Engineer: The target is the mannose-6-phosphate isomerase-like protein (cupin superfamily) from Clostridia.

Target sequence: MNIYDCGDNPFVTNLKRETFFNNNFRTTRWTGANLQLTLMCIPPNSEIGLEMHPHLDQFLYIECGGGLMMMGNQKDYLKYQYNVSSQSAIIIPAGTWHNLKNNGCCDLKLFSIYAPPQHPFGTVHHTKFDSDNSGY

Starting minibinder sequence: GAEEIIEEVIEEFAEKAREAAEEFGDEEMGELLLEAIEKVRDILLRNPEQIDLAKEILEEMIEEAAENAKAKKKQQ

Predicted structure:
Amino acid sequence: MNIYDCGDNPFVTNLKRETFFNNNFRTTRWTGANLQLTLMCIPPNSEIGLEMHPHLDQFLYIECGGGLMMMGNQKDYLKYQYNVSSQSAIIIPAGTWHNLKNNGCCDLKLFSIYAPPQHPFGTVHHTKFDSDNSGY
Amino acid sequence: GAEEIIEEVIEEFAEKAREAAEEFGDEEMGELLLEAIEKVRDILLRNPEQIDLAKEILEEMIEEAAENAKAKKKQQ
């Protein structure tokens, strides 16, 4: 559990600043009943990881860096592929297979909103390995 | 190289932070700003291409801190 998740209290922040200063693969920042704000940092040659969420929509916003966003309705065929960079907004509907790869030479920093929440309150994944092995 | 340029930016903003703390008599503000500046140093050593964004963020943070310090003095 981290000290940065504000739970479901009224909350205002500066996301440019928050994402710039976040070095964890994932840090939950605000977790309520209907949405969850997370910060992410994806190192060079790493990725979020191929995944599908059947019961939530996910929003991503790229603050710095860039990568390749892949989405599709089939695990083995991610038909929609987009280069993303600073100020790119990405919407991943429920049931959509997806992955975001950092194919650049610097950290890819972004924030994500899950609707409804995906991760437990106060989750920190220092690395992708921690995320893959957490079960959540 | 890039490391020297980063240190020049860090020292510039550290001086600005100390000046703001002195101007408003707010040592806690100064300490928080210096902590943020140290984190920026670490980030830029890993991501030197982000130096212009870092400057923008530090400018905004110092400006915000000064406005908050001004508001605190007004309430006292």

Analyst: All the structures and outcomes here are model predictions, untested by experiment.

Engineer: The first candidate is E60F. The binder's Glu60, in helix 3, forms a salt bridge with the target's Lys16. Would this count as an affinity-maturing change?

Analyst: No, it erodes predicted affinity, so the starting design remains the parent. Phe60 packs against the target's Arg17, but the bridge is gone and the binder's Ile57 loses touch with Lys16. The aromatic contact apparently cannot replace the charge pairing.

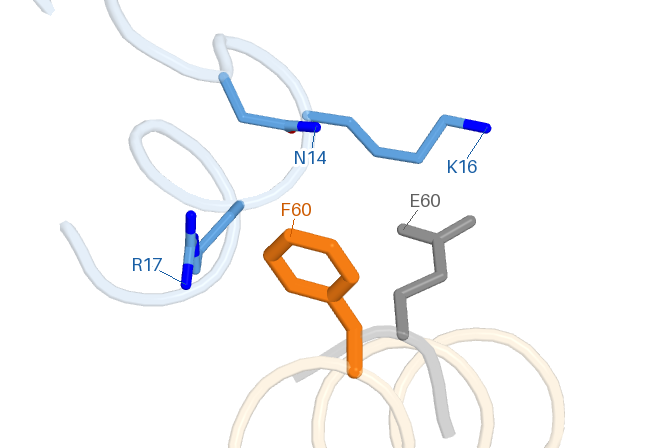
E60F near the target's Lys16 and Arg17, with the old side chain gray, the new one orange and target residues blue. Here and below, any dashes link polar atoms that lie close in one sampled model; the discussion ignores those that don't recur across predictions.

Engineer: The binder's Leu53, also in helix 3, rests against the target's Lys16, Phe20 and Cys64. Does binding survive L53R intact?

Analyst: Yes, predicted binding is about the same, and the parent stays. Arg53 keeps that packing and adds a salt bridge to the target's Glu63, plus hydrogen bonds to its backbone and to Ser86. The cost of shielding a charge from water may cancel those gains.

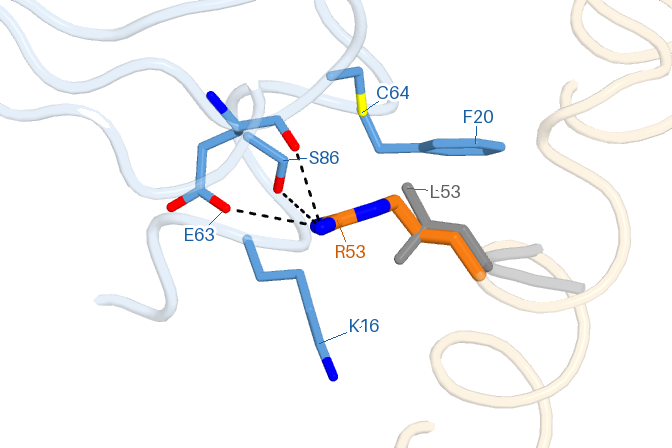
L53R with the target's Lys16, Phe20, Glu63, Cys64 and Ser86.

Engineer: In binder helix 3, Glu56 and Glu64 pair with the target's Lys16 and Arg17, respectively. How do E56L and E64P together affect the thermodynamic favourability of binding?

Analyst: It drops sharply in the prediction, so neither is kept. Leu56 only grazes Lys16, and Pro64 makes no lasting contact. The binder's Leu53 also leaves the target's Cys64, and Ile57 leaves Lys16. Lost salt bridges and proline's strain on the helix could both contribute.

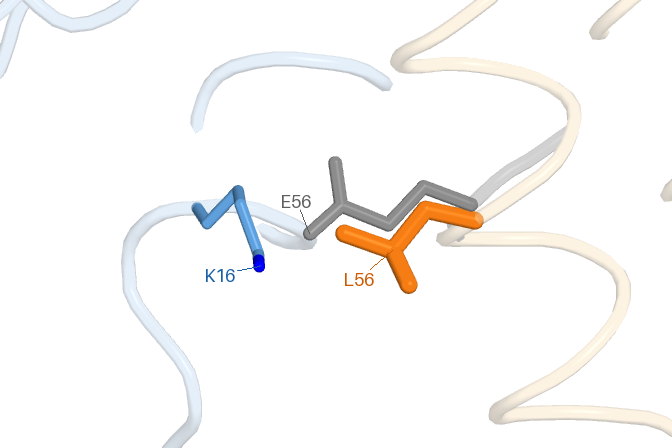
E56L beside the target's Lys16.

Engineer: The binder's Ala54, in helix 3, sits against the target's Phe20. Is A54L better, worse or a tie?

Analyst: Far worse as modelled, and it is dropped. The complex cannot be placed with confidence, so Leu54's contacts are unknown. There may be room for little more than alanine's methyl group.

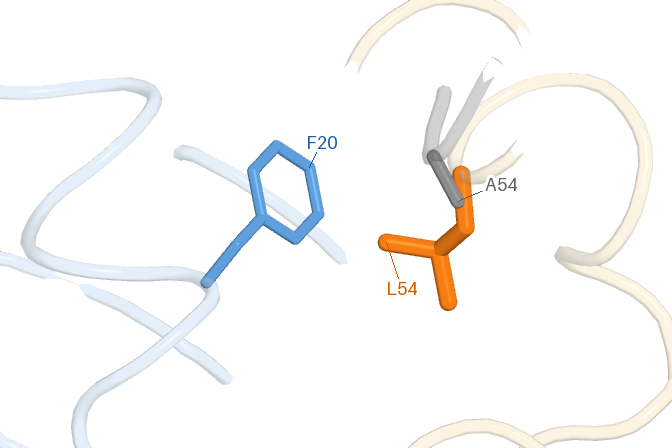
A54L beside the target's Phe20.

Engineer: In binder helix 2, Lys39 packs against the target's Phe21, while Arg46 packs against Asp107 and forms a salt bridge with it. Would K39W with R46N mature affinity?

Analyst: No, predicted affinity falls, and the parent is unchanged. Trp39 keeps the Phe21 packing and hydrogen-bonds to its backbone, but Asn46 has no stable partner, and the binder's Leu53 loses the target's Cys64. The missing bridge is a plausible cause, though neither mutation is isolated.

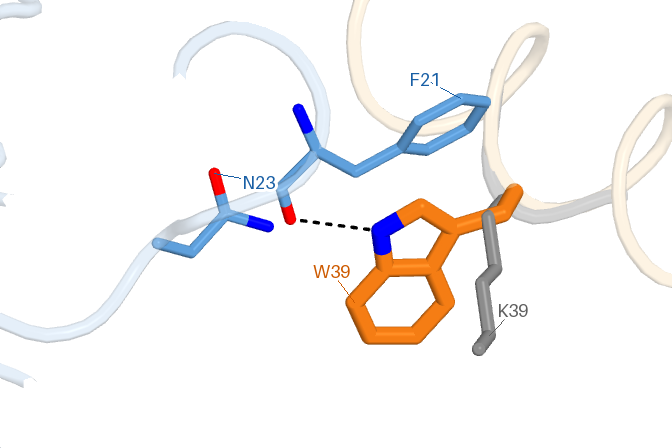
K39W with the target's Phe21 and Asn23.

Engineer: Back to the binder's Ala54, which touches the target's Phe20. Does binding come through A54V intact?

Analyst: No, it is predicted to weaken greatly, so alanine stays. Again no reliable bound arrangement emerges. Valine is smaller than leucine, yet its branch next to the backbone probably still crowds this spot, and it suits a helix less well than alanine.

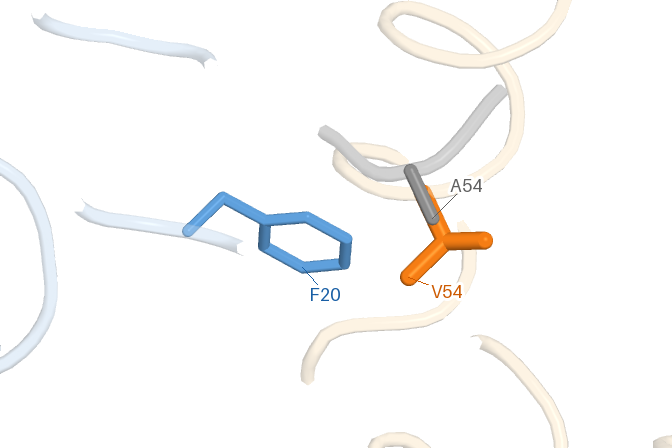
A54V beside the target's Phe20.

Engineer: The binder's Ile43, in helix 2, lies against the target's Phe20 and Phe21. Asn47, in the following loop, packs against the target's Asp107 and hydrogen-bonds to its side chain and backbone. What do I43T and N47Y do to favourability?

Analyst: Computed favourability falls steeply, and both are discarded. Thr43 keeps only Phe20. Tyr47 packs against the target's Cys106 and Asp107 and still hydrogen-bonds to the latter, but no longer to its backbone. Binder residues Glu49, Ala54 and Ile57 also lose contacts, suggesting a wider loosening that either mutation could cause.

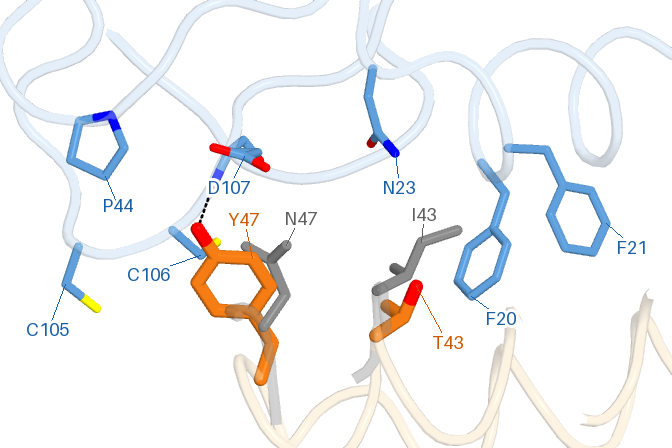
I43T and N47Y with target residues including Phe20, Phe21, Cys106 and Asp107.

Engineer: The binder's Val40, in helix 2, touches the target's Phe21. How would you tag V40A: better, worse or tie?

Analyst: A predicted tie, so the parent keeps valine. Ala40 touches the target's Phe20 instead, which suggests that valine's extra bulk contributes little here.

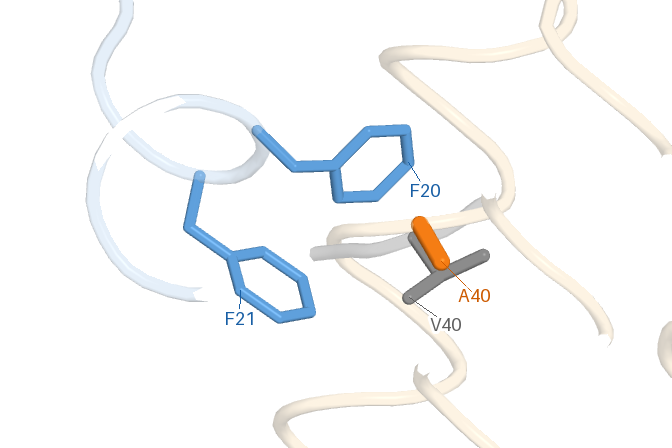
V40A with the target's Phe20 and Phe21.

Engineer: In the binder's loop, Glu49 contacts the target's Cys106, and Gln50 contacts its Cys64. Is E49P with Q50E affinity-maturing?

Analyst: Yes, predicted affinity improves, and this candidate becomes the parent. Both positions keep their packing, and Glu50 adds a hydrogen bond to the backbone of the target's Gly65. The binder's Asn47 gains contact with Cys106, although Leu53 loses Cys64. Proline may steady the loop while the new bond anchors it, but the credit cannot be divided.

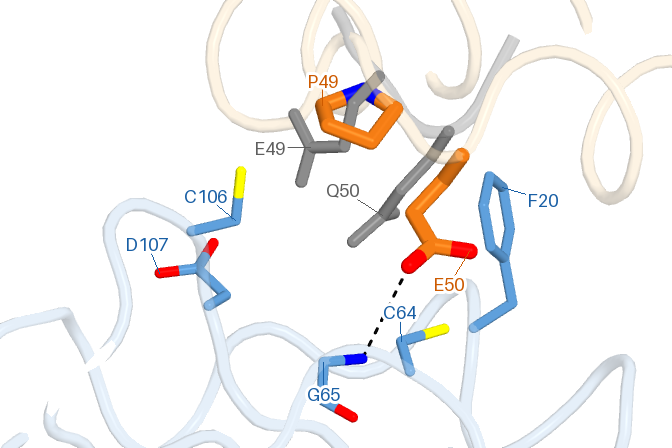
E49P and Q50E with target residues including Cys64, Gly65 and Cys106.

Engineer: The binder's Ile43 meets the target's Phe20 and Phe21, and the new Pro49 meets its Cys106. Does binding survive I43R with P49R?

Analyst: No, modelled binding is much weaker, so neither carries forward. Arg43 keeps Phe20, hydrogen-bonds to the target's Asn23 and pairs with Asp107, but gives up Phe21 and approaches the positively charged Lys109. Arg49 packs against the target's Cys105 and Cys106, while the binder's Glu50 loses its Gly65 bond. Repulsion, lost nonpolar packing and a looser loop could each matter.

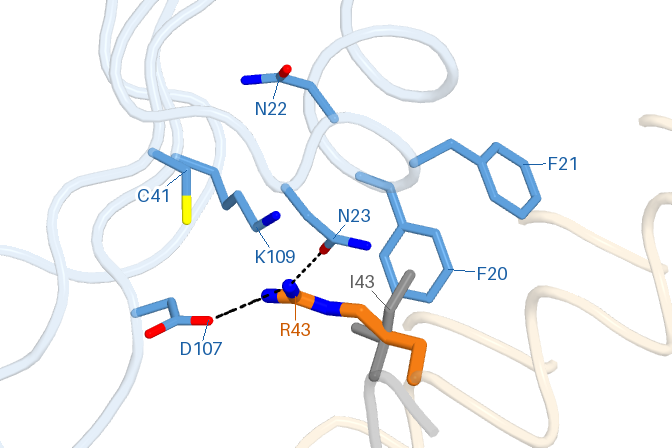
I43R with target residues including Phe20, Phe21, Asn23, Asp107 and Lys109.

Engineer: In binder helix 3, Ile57 spans the target's Lys16, Arg17, Phe20 and Phe21, and Glu64 pairs with Arg17. How does favourability respond to I57M with E64D?

Analyst: It is predicted to go down a long way, and the parent stands. Asp64 preserves the salt bridge, but Met57 loses Arg17, and the binder's Ala54 comes off Phe20. Flexible methionine may fit less snugly than isoleucine, though the shorter acid could also shift the helix.

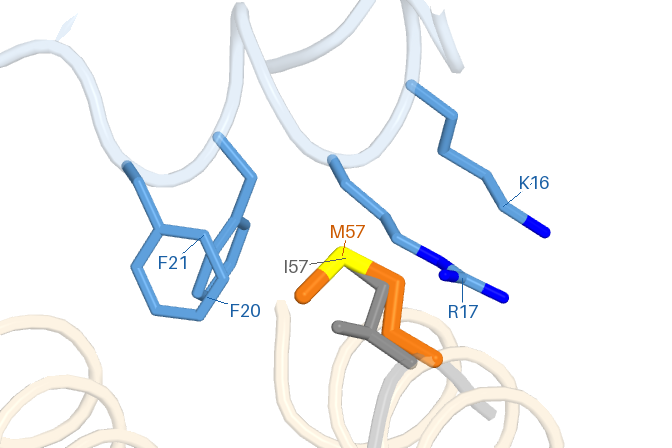
I57M with the target's Lys16, Arg17, Phe20 and Phe21.

Engineer: Next is I43L alone, where the binder's isoleucine packs against the target's Phe20 and Phe21. Better, worse or tie?

Analyst: Far worse in the prediction, so Ile43 stays. The way this candidate binds is too uncertain for contacts to explain the result. Leucine has the same size and is similarly nonpolar, so isoleucine's particular branching probably matters.

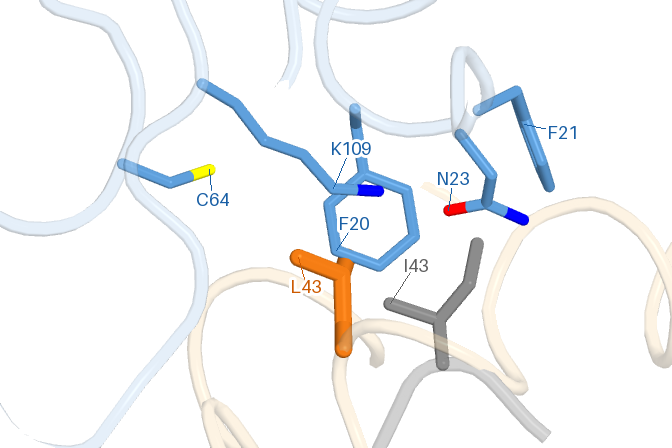
I43L laid onto the parent's pose, near target residues including Phe20 and Phe21.

Engineer: The binder's Glu50 packs against the target's Cys64 and hydrogen-bonds to the Gly65 backbone. Would E50Y be considered affinity-maturing?

Analyst: Yes, it raises predicted affinity and gives us a new parent. Tyr50 packs against the target's Phe20, Cys64, Gly65 and Cys106, and hydrogen-bonds to the backbones of Gly65 and Asp107. The binder's Leu53 also regains Cys64. Tyrosine likely suits this spot because its ring fills nonpolar space while its hydroxyl can reach backbone groups.

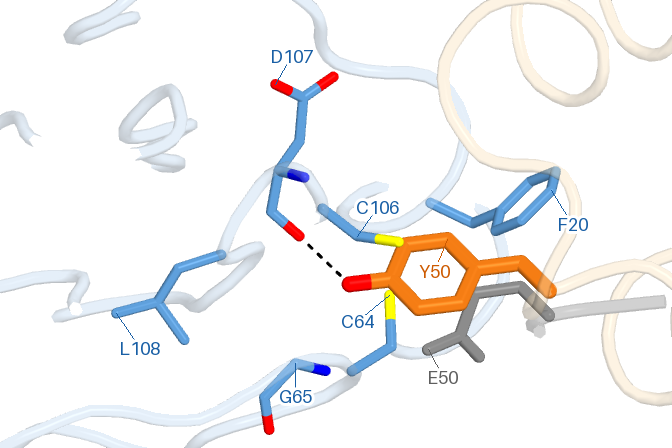
E50Y with target residues including Phe20, Cys64, Gly65, Cys106 and Asp107.

Engineer: The binder's Ala54 touches the target's Phe20, and Glu56 pairs with its Lys16. Does binding hold up under A54I with E56I?

Analyst: No, it is expected to weaken substantially, and both are dropped. Ile54 still touches Phe20, but Ile56 has no persistent contact. The binder's Tyr50 loses its packing on Gly65, and Leu53 leaves Lys16. Crowding at position 54 would fit the leucine and valine results, with the lost bridge possibly adding to the cost.

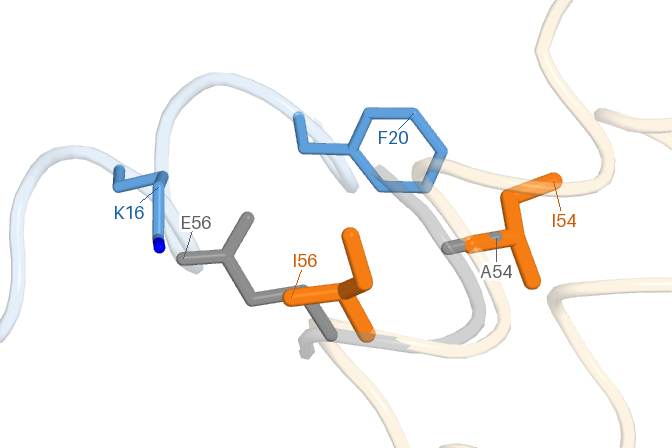
A54I and E56I with the target's Lys16 and Phe20.

Engineer: What about I57A with E64I? The binder's Ile57 covers the target's Lys16, Arg17, Phe20 and Phe21, while Glu64 pairs with Arg17. Which way does favourability move?

Analyst: Sharply down, by prediction, so the parent remains. Ala57 reaches only the phenylalanines, and Ile64 just brushes Arg17. The binder's Leu53 and Glu60 both lose Lys16, and Tyr50 stops packing on Gly65. Shrinking Ile57 may undermine its neighbours, although this pair does not isolate it.

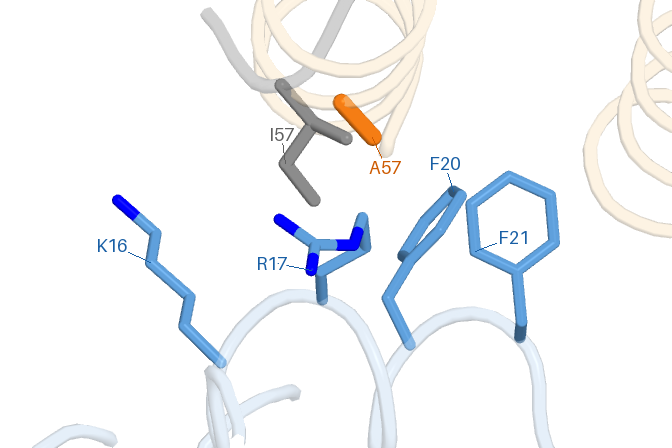
I57A with the target's Lys16, Arg17, Phe20 and Phe21.

Engineer: The binder's Val40 contacts the target's Phe21. Tyr50 packs against Phe20, Cys64, Gly65 and Cys106, with hydrogen bonds to the Gly65 and Asp107 backbones. Which tag does V40A with Y50R get?

Analyst: Worse as computed, so neither is kept. Ala40 only skims the phenylalanines, and Arg50 retains just the Cys64 packing and the Asp107 backbone bond. Since V40A alone ties on an earlier parent, losing the tyrosine is the likelier cause.

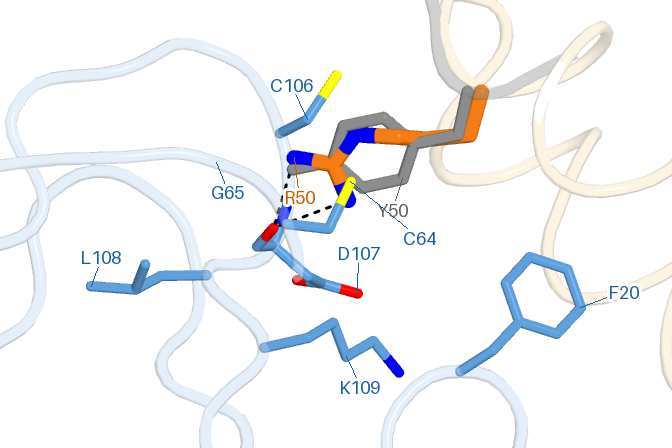
Y50R with target residues including Phe20, Cys64, Gly65, Cys106 and Asp107.

Engineer: Take E64L alone, at the binder glutamate that pairs with the target's Arg17. Does it mature affinity?

Analyst: No, predicted affinity stays flat, and the parent keeps Glu64. Leu64 makes no consistent contact, so the bridge seems to contribute little, perhaps because water competes for both charges.

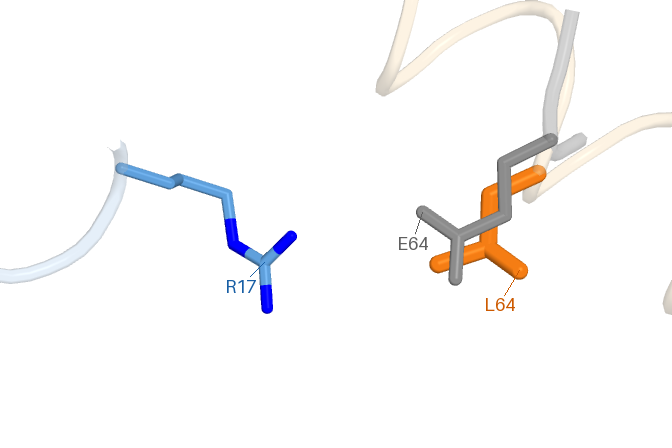
E64L beside the target's Arg17.

Engineer: And E64Q, at that same salt bridge to the target's Arg17? Does binding survive intact?

Analyst: Yes, it is essentially unchanged in the model, and the parent stays. Gln64 has no regular partner either, again suggesting that this charge is dispensable. That points toward position 57 in the I57A and E64I pair.

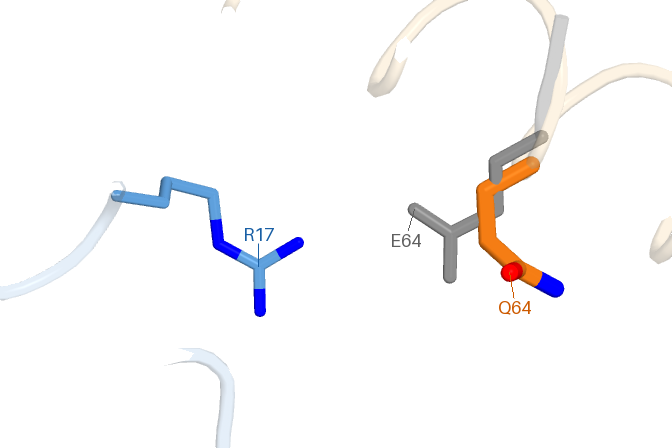
E64Q beside the target's Arg17.

Engineer: Which design comes out best overall?

Analyst: The one with E49P and Q50Y relative to the start, the tyrosine arriving by way of glutamate. It is predicted to bind far better than the starting design, with a confidently modelled interface.

Final sequence: GAEEIIEEVIEEFAEKAREAAEEFGDEEMGELLLEAIEKVRDILLRNPPYIDLAKEILEEMIEEAAENAKAKKKQQ

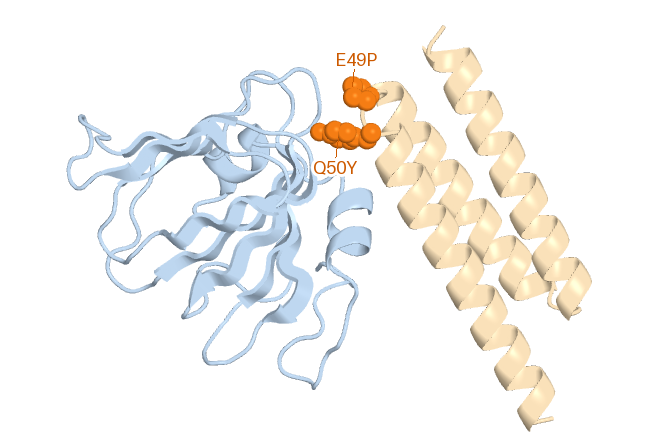
The final complex, with the target pale blue, the binder pale orange and side chains that differ from the start as orange spheres.

Engineer: So what does this target want from a binder?

Analyst: The predictions favor a close nonpolar fit around the target's Phe20 and Phe21, with isoleucine at binder position 43, alanine at 54 and probably isoleucine at 57. In the binder's loop they favor Tyr50, which combines ring packing with backbone hydrogen bonds, alongside Pro49, whose separate contribution is unknown.

They also favor keeping the binder's Glu60 opposite the target's Lys16. The case for Glu56 at Lys16, and for Arg46 and Asn47 at Asp107, rests only on paired mutations. Binder positions 40, 53 and 64 tolerate some change without predicted gain. The models argue against enlarging Ala54, replacing Ile43 even with leucine, or trading away snug packing for extra polar contacts.